# Mutating a nanobody against an ABM domain-containing protein

The target is an ABM domain-containing protein, possibly a single domain of a longer chain.

Target sequence: MIYEIALLPIHPTHVDTFTHAFAEVAPLLSRAKGHVSHVLAQGIESPHQFNLIVQWQTLEDHAPGFEASEDHQVFMAHLTPYFSEEPTVYHVQGGAFETHAPTSPGGARLDDNRPTP

The site combines a helical surface, carrying histidines, a methionine and a proline, with neighbouring loops that include glutamates. The binder is a 119-residue nanobody.

Starting sequence: QVQLVESGGGLVQAGGTLKLSCAASGSISSINQMAWYRQAPGKQRELVASITPDGITLYADSVKGRFTISKDNAENTLYLRMNSLKPEDTAVYYCKAMTWSFSRFGTYWGQGTQVTVSS

Predicted complex (target, then binder):
């Protein structure tokens, strides 16, 4: 499977408004053909540096698929005002994250559904 | 290719008004953001205001309420109307355009126009 890594440098004074702007247009990303999941992650060492991590079924679903769409045009129009510098976008290939549910006290398990290759 | 040419700078007294212009030419349909930046002597270049093709704007806190960014799509010209000018606004003002396509971003700068605000 394919992961898109988008490094988004955000103006330091507009971080909060950026996260609201992203939430408003996130449905355009979520409904894209081949979209599996995504997360918008704020940098810890650099709080105005965000990482948009998107899981795609194929590379072509993101580029040129989503990037050529009208939804992408709207998505980018709402987000680009917040960019302080050029974003960096690249792709990596890998498996799904391994996920383990926490165990409740007393031995009851809440969730033990692990993804398989 | 995008070319940007600024004009409208000059000397003005504190409290005055100026209007900067930035004429864009070349591959202007690919522009996804335009902005004004400024650089005072000995300081880093800083964002003043930005605008998207559909009119979404963003302002630096130091200019909010005093400056207005706008774009005339028919003339392909970006404007910055600067009201209530202060000596602290003295800087070279630069026009910037950002483009993107297929995960590739491009950045273009104008030559700059000097704004000097006397006390």
């Amino acid at each position: 499977m394919i992961y898109e890594i988008a490094l988004l440098p955000i103006h330091p004074t507009h971080v909060d408004t950026f996260t609201h702007a992203f939430a408003e247009v996130a449905p355009l990303l979520s409904r894209a053909k081949g979209h599996v999941s995504h997360v918008l992650a704020q940098g810890i060492e650099s709080p105005h540096q965000f990482n948009l991590i998107v899981q795609w079924q194929t590379l072509e679903d993101h580029a040129p698929g989503f990037e050529a769409s009208e939804d992408h045009q709207v998505f980018m129009a709402h987000l680009t005002p917040y960019f302080s510098e050029e974003p960096t976008v690249y792709h990596v290939q890998g498996g799904a994250f391994e996920t383990h549910a926490p165990t409740s006290p007393g031995g009851a398990r809440l969730d033990d559904n692990r993804p398989t290759p | 290719q995008v070319q940007l040419v600024e004009s409208g700078g000059g000397l003005v007294q504190a409290g005055g008004t100026l209007k900067l212009s930035c004429a864009a030419s070349g591959s202007i349909s690919s522009i996804n953001q335009m902005a004004w930046y400024r650089q005072a002597p000995g300081k880093q270049r800083e964002l003043v205001a930005s605008i998207t093709p559909d009119g979404i704007t963003l302002y630096a806190d130091s200019v909010k309420g005093r400056f207005t960014i706008s774009k005339d799509n028919a003339e392909n010209t970006l404007y910055l109307r600067m009201n209530s000018l202060k000596p602290e606004d003295t800087a070279v003002y630069y026009c910037k355009a950002m483009t993107w396509s297929f995960s590739r971003f491009g950045t273009y700068w104008g030559q700059g126009t000097q704004v000097t605000v006397s006390s």

Every structure and binding effect here is computed, not measured. Numbering runs sequentially along each chain rather than following an antibody scheme. Each variant is compared with the working design, the best so far. Mutated residues belong to the nanobody, and the residues they contact belong to the target.

## p.Leu58Ile and p.Phe105Trp

With p.Leu58Ile and p.Phe105Trp, the complex is predicted to form more readily. In CDR2, Ile58 covers His14, Pro81 and Tyr82, as leucine did. In CDR3, Trp105 keeps Met76, Glu86 and Pro87, and its larger ring also reaches Phe83.

The nanobody's Ser50 and Lys96 gain hydrogen bonds to the target backbone, while its Phe102 and Ser103 lose their backbone bonds to Glu67. Neither mutation can take sole credit, and both enter the working design.

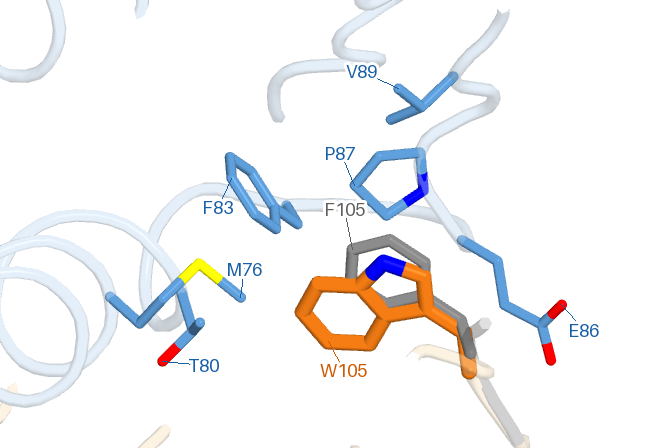
Close-up of p.Phe105Trp beside Met76, Phe83, Glu86 and Pro87, with the old side chain gray, the new one orange and target residues blue. Only one of the repeated predictions is pictured each time, with dashes for its possible hydrogen bonds; the text follows the consensus of the predictions, so the two can differ.

## p.Trp100Phe

In the model, p.Trp100Phe appears beneficial to binding. This CDR3 position rests against Glu67, His72 and Met76 with either ring. The smaller one may fit more comfortably, though the unchanged contacts don't establish why. Phe100 is carried forward.

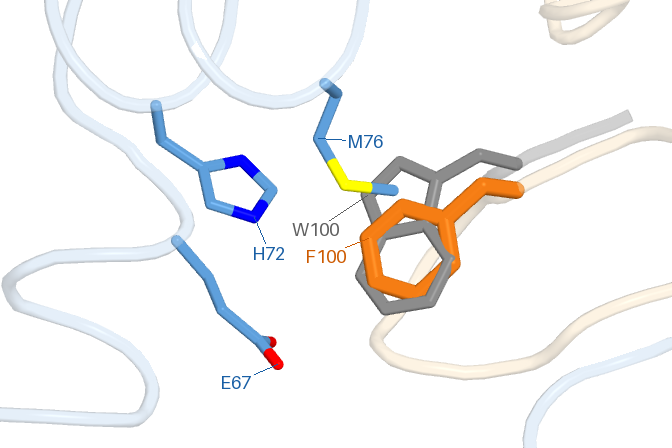
p.Trp100Phe beside the target's Glu67, His72 and Met76.

## p.Met98Leu and p.Gly106Arg

Together, p.Met98Leu and p.Gly106Arg are expected to leave the nanobody binding less tightly. In CDR3, Leu98 trades Glu85 for Phe83 while keeping Glu86, and Arg106 only grazes Glu86, as glycine did. The nanobody's Asp54 and Ile56 also slip off Ala77, and its Phe100 off Met76. Branched leucine may fit less well than flexible methionine, but the pair is untested separately. Both are dropped.

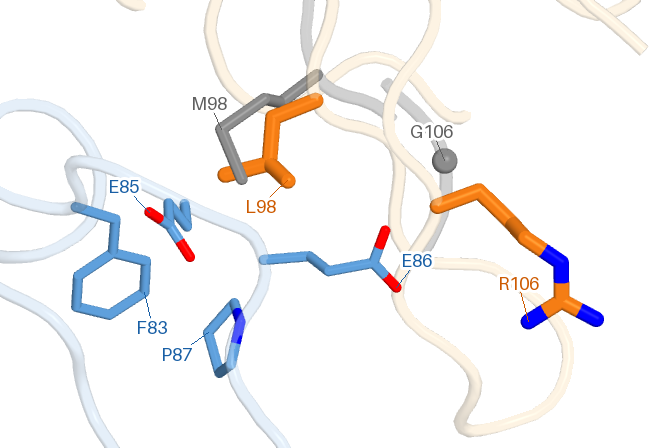
p.Met98Leu and p.Gly106Arg near the target's Phe83, Glu85, Glu86 and Pro87.

## p.Asn32Asp, p.Gly106Arg and p.Thr107Ser

Relative to the working design, p.Asn32Asp, p.Gly106Arg and p.Thr107Ser weaken the predicted association. In CDR1, Asp32 keeps its backbone bond to Thr80 but loses the side-chain one. Ser107 does the same at Glu86, and Arg106 stays peripheral. The lost hydrogen bonds may contribute, and the variant is set aside.

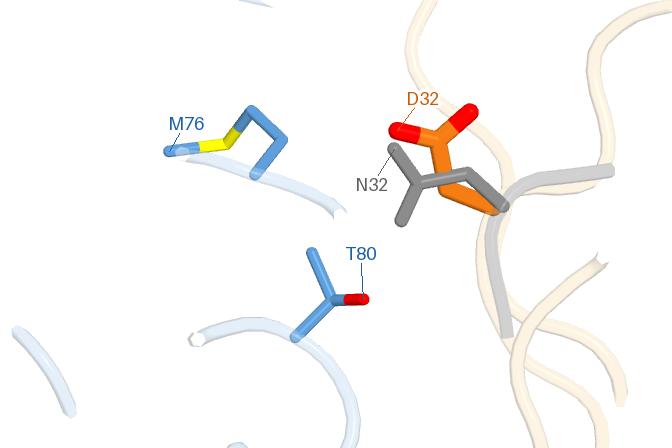
p.Asn32Asp beside the target's Met76 and Thr80.

## p.Thr52Ser, p.Asp54Val and p.Gly106Arg

Given p.Thr52Ser, p.Asp54Val and p.Gly106Arg, the nanobody is expected to bind far better. In CDR2, Ser52 keeps threonine's packing on Ala77 and Pro81 and adds a hydrogen bond to the Ala77 backbone. Val54 replaces a carboxylate with a nonpolar group against Ala77, plausibly a better match for alanine's methyl.

Arg106 still hardly meets Glu86 and also appeared in variants predicted to be weaker, so CDR2 is the likelier source of the gain. All three join the working design.

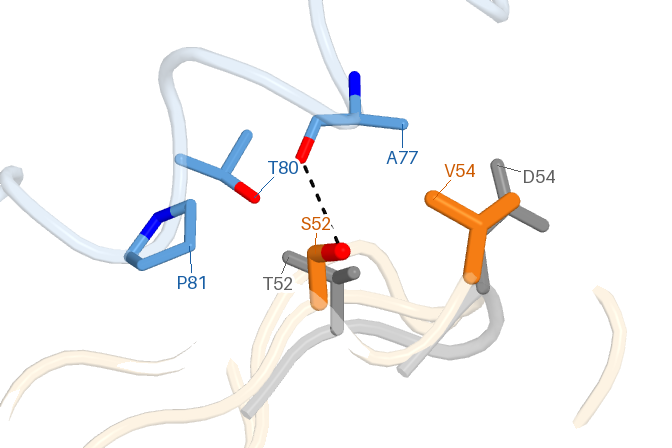
p.Thr52Ser and p.Asp54Val beside the target's Ala77, Thr80 and Pro81.

## p.Ser52Asn, p.Tyr59Arg and p.Arg106Phe

Here p.Ser52Asn, p.Tyr59Arg and p.Arg106Phe sharply lower predicted binding. Asn52 preserves serine's contacts, Arg59 keeps the backbone bond to His14, and Phe106 remains marginal. Nearby, however, the nanobody's Ser50 stops packing on Pro81 and its Val54 leaves Ala77. The bulkier asparagine may disturb CDR2, though that is only an inference. None is kept.

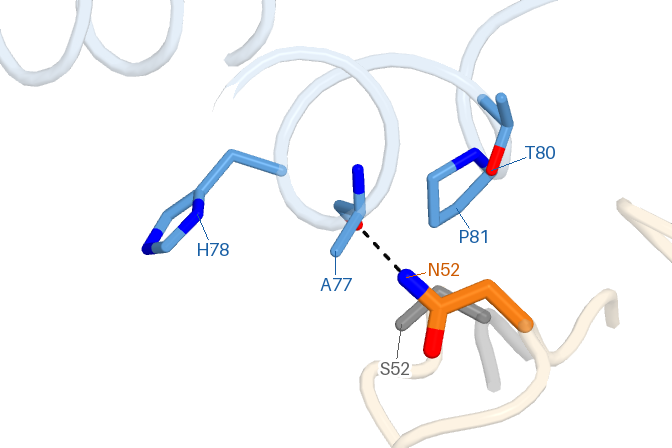
p.Ser52Asn among the target's Ala77, His78, Thr80 and Pro81.

## p.Val54Asp and p.Phe100Tyr

If the nanobody undergoes p.Val54Asp and p.Phe100Tyr, the modelled complex forms less readily. Tyr100 gains a hydrogen bond to Glu67 but gives up His72, while Asp54 returns a charge to the Ala77 contact. The new bond evidently doesn't cover the combined cost, so the working design stands.

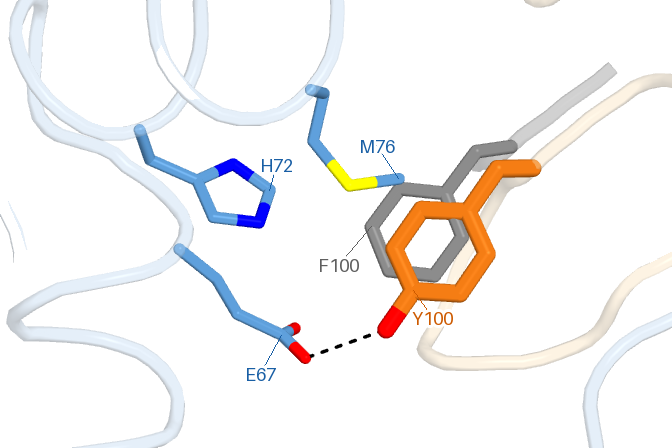
p.Phe100Tyr beside the target's Glu67, His72 and Met76.

## p.Tyr59Ile

Computationally, p.Tyr59Ile appears inconsequential for binding. This CDR2 residue bonds to His14 through its backbone, which isoleucine supplies as well as tyrosine. The neighbouring Ile58 picks up the target's His11 without clear benefit. Tyr59 stays.

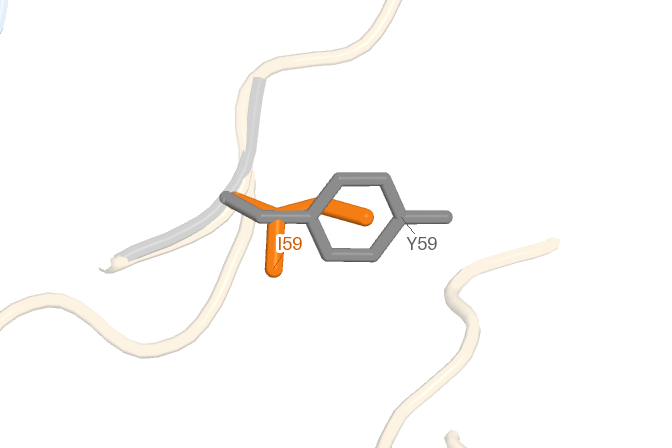
p.Tyr59Ile, with no target residue close enough to be drawn.

## p.Met98Asp

The mutation p.Met98Asp is predicted to leave the nanobody binding far less tightly. Methionine lies against Phe83 and Glu85, whereas aspartate finds no stable partner. The nanobody also loses hydrogen bonds from Gln33 to Phe83, Lys96 to Ser84 and the Thr107 backbone to Glu86. A short, negative side chain seems to forfeit packing and face repulsion from this acidic loop. Met98 stays.

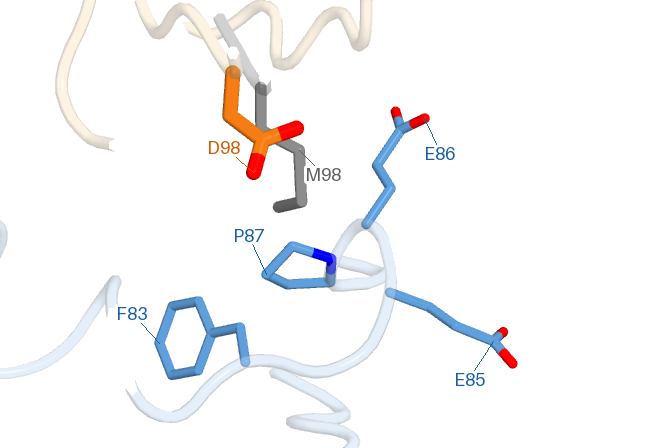
p.Met98Asp near the target's Phe83, Glu85, Glu86 and Pro87.

## p.Ser52Asn and p.Lys96Asp

Against the working design, p.Ser52Asn and p.Lys96Asp greatly weaken the computed association. Asn52 again holds serine's contacts. In CDR3, Lys96 donates a hydrogen bond to the Ser84 backbone, while Asp96 makes no lasting contact. Reversing the charge near an acidic loop is a plausible cost, but Asn52 has now appeared in two variants modelled as much weaker and may share the blame. Both are discarded.

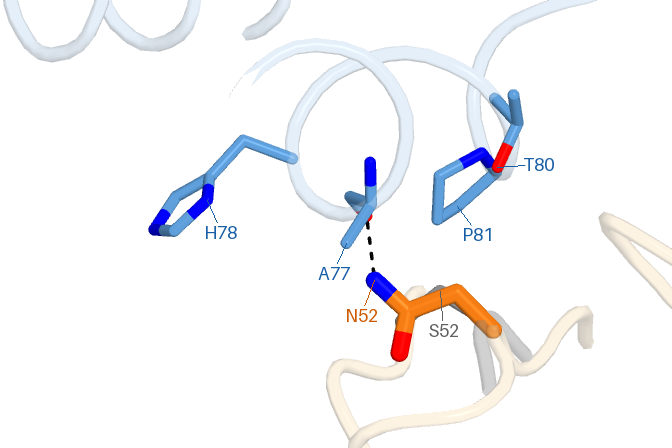
p.Ser52Asn with the target's Ala77, His78, Thr80 and Pro81.

## p.Asn32Asp and p.Val54Asp

Given p.Asn32Asp and p.Val54Asp, the nanobody is predicted to bind worse. Position 32 still bonds to Thr80 through its backbone and position 54 still touches Ala77, so the contacts offer no explanation. Both mutations add negative charge, which may be costly to shield from water at this surface. Neither is retained.

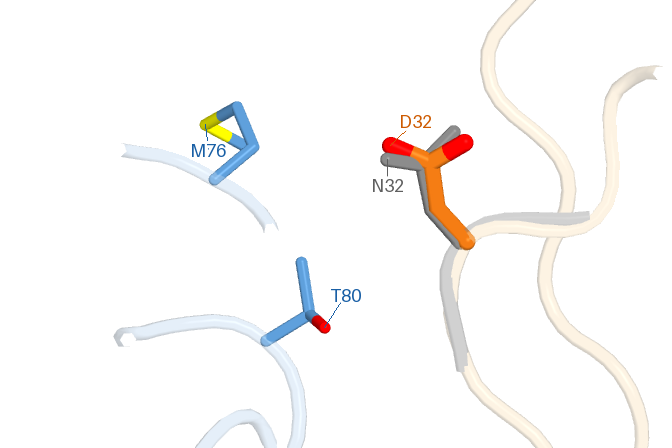
p.Asn32Asp next to the target's Met76 and Thr80.

## p.Gln33Asn, p.Tyr59Ala and p.Ser103Asp

Here p.Gln33Asn, p.Tyr59Ala and p.Ser103Asp lower modelled binding. In CDR1, Gln33 hydrogen-bonds to the backbone at Thr80 and Phe83, but the shorter Asn33 merely rests on Thr80. In CDR3, Asp103 replaces serine's hydrogen bond to Glu67 with a like charge beside it. Either could hurt, while Ala59 preserves the backbone bond to His14. The working design is unchanged.

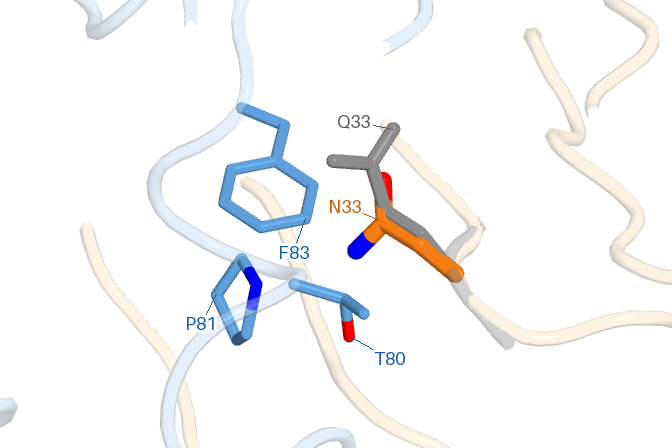
p.Gln33Asn beside the target's Thr80, Pro81 and Phe83.

## p.Trp105Tyr and p.Thr107Ser

With p.Trp105Tyr and p.Thr107Ser, the complex is expected to form about as readily. Tyr105 loses Thr80 and Phe83 but holds Met76, Glu86 and Pro87, and Ser107 retains threonine's bonds to Glu86. Tryptophan's extra reach therefore seems dispensable in this setting. Without a gain, neither is adopted.

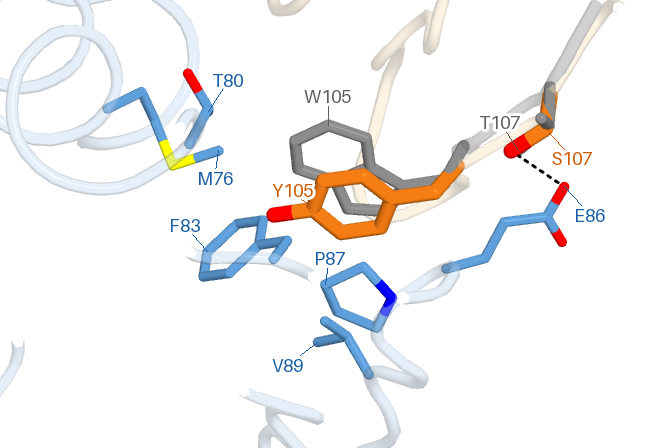
p.Trp105Tyr and p.Thr107Ser near the target's Met76, Phe83, Glu86 and Pro87.

## p.Asn32Tyr, p.Val54Glu and p.Ile58Thr

The combination of p.Asn32Tyr, p.Val54Glu and p.Ile58Thr appears strongly detrimental to predicted binding. Tyr32 adds packing on Met76 and Thr80, Glu54 still touches Ala77, and Thr58 still meets His14, Pro81 and Tyr82. Chemistry may matter more than contact here: position 54 turns acidic, and position 58 offers a smaller, more polar group to a patch of rings. All three are dropped.

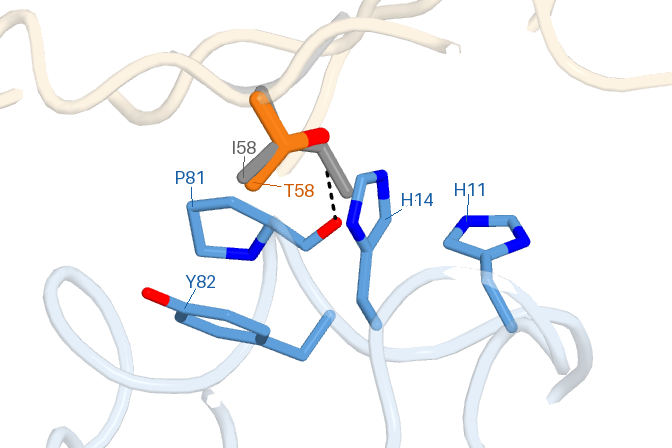
p.Ile58Thr among the target's His11, His14, Pro81 and Tyr82.

## p.Thr107Ser

Alone, p.Thr107Ser is predicted to leave the nanobody binding about as tightly. Serine keeps the packing and the backbone and side-chain bonds to Glu86, so threonine's methyl seems unnecessary. This suggests that the earlier loss with p.Asn32Asp and p.Gly106Arg was not due to serine alone. Thr107 stays.

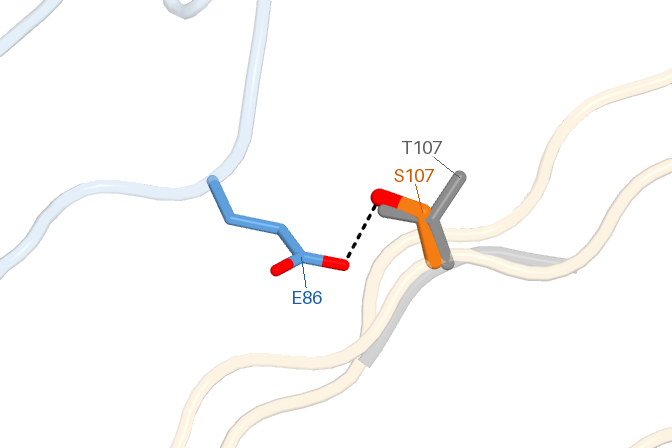
p.Thr107Ser beside the target's Glu86.

## p.Gln33Asn, p.Ile56Thr and p.Lys96Thr

Relative to the working design, p.Gln33Asn, p.Ile56Thr and p.Lys96Thr weaken the modelled association. Asn33 again misses the target backbone, and Thr96 loses lysine's bond to Ser84. In CDR2, Thr56 keeps His78 and Pro81. Reach probably matters at 33 and 96, although their effects aren't separated. The variant is not kept.

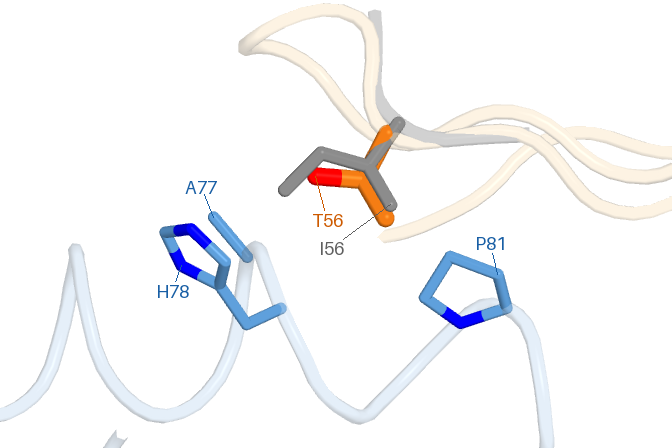
p.Ile56Thr beside the target's Ala77, His78 and Pro81.

## p.Ser50Pro, p.Tyr59Trp and p.Arg106Lys

Given p.Ser50Pro, p.Tyr59Trp and p.Arg106Lys, the nanobody is predicted to bind worse. In CDR2, Pro50 still touches Pro81 but has no hydroxyl to bond to its backbone, and the nanobody's Ile58 loses Pro81. Trp59 and Lys106 behave like their predecessors, making proline the main suspect. None is carried forward.

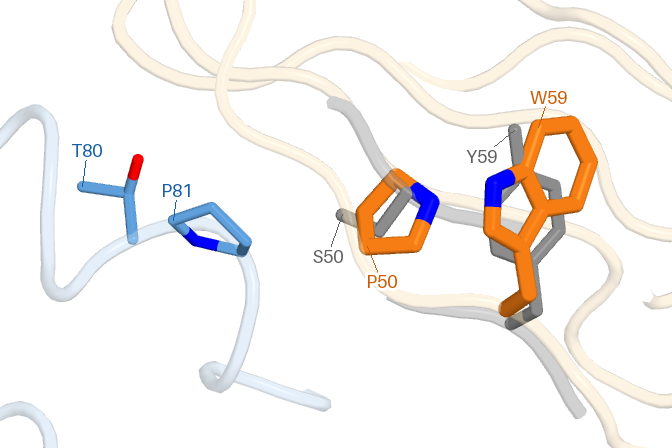
p.Ser50Pro and p.Tyr59Trp with the target's Thr80 and Pro81.

## What this target wants

The best design carries p.Thr52Ser, p.Asp54Val, p.Leu58Ile, p.Trp100Phe, p.Phe105Trp and p.Gly106Arg. It is predicted to bind far better than the start, with a confidently modelled interface.

Final sequence: QVQLVESGGGLVQAGGTLKLSCAASGSISSINQMAWYRQAPGKQRELVASISPVGITIYADSVKGRFTISKDNAENTLYLRMNSLKPEDTAVYYCKAMTFSFSRWRTYWGQGTQVTVSS

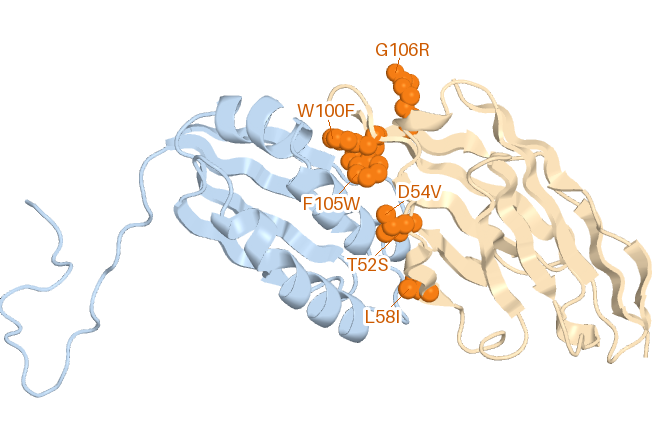
The whole final complex, with the target pale blue, the nanobody pale orange and side chains changed from the start as orange spheres.

The predictions favor hydrogen-bond donors that reach the target's backbone: small serines at nanobody positions 50 and 52 for Pro81 and Ala77, glutamine at 33 for Thr80 and Phe83, and lysine at 96 for Ser84. Around these, they favor nonpolar packing from the nanobody's Val54, Ile56, Ile58 and Met98, with phenylalanine at 100 and tryptophan or tyrosine at 105. Hydroxyls at 103 and 107 suit the target's Glu67 and Glu86. The side chains at 59 and 106 contribute little direct contact.

Above all, the predictions argue against added negative charge. Every variant introducing aspartate or glutamate, at nanobody position 32, 54, 96, 98 or 103, fares worse, though only 98 was tested alone. They also suggest avoiding asparagine at 52, proline at 50 and shorter side chains at 33 or 96.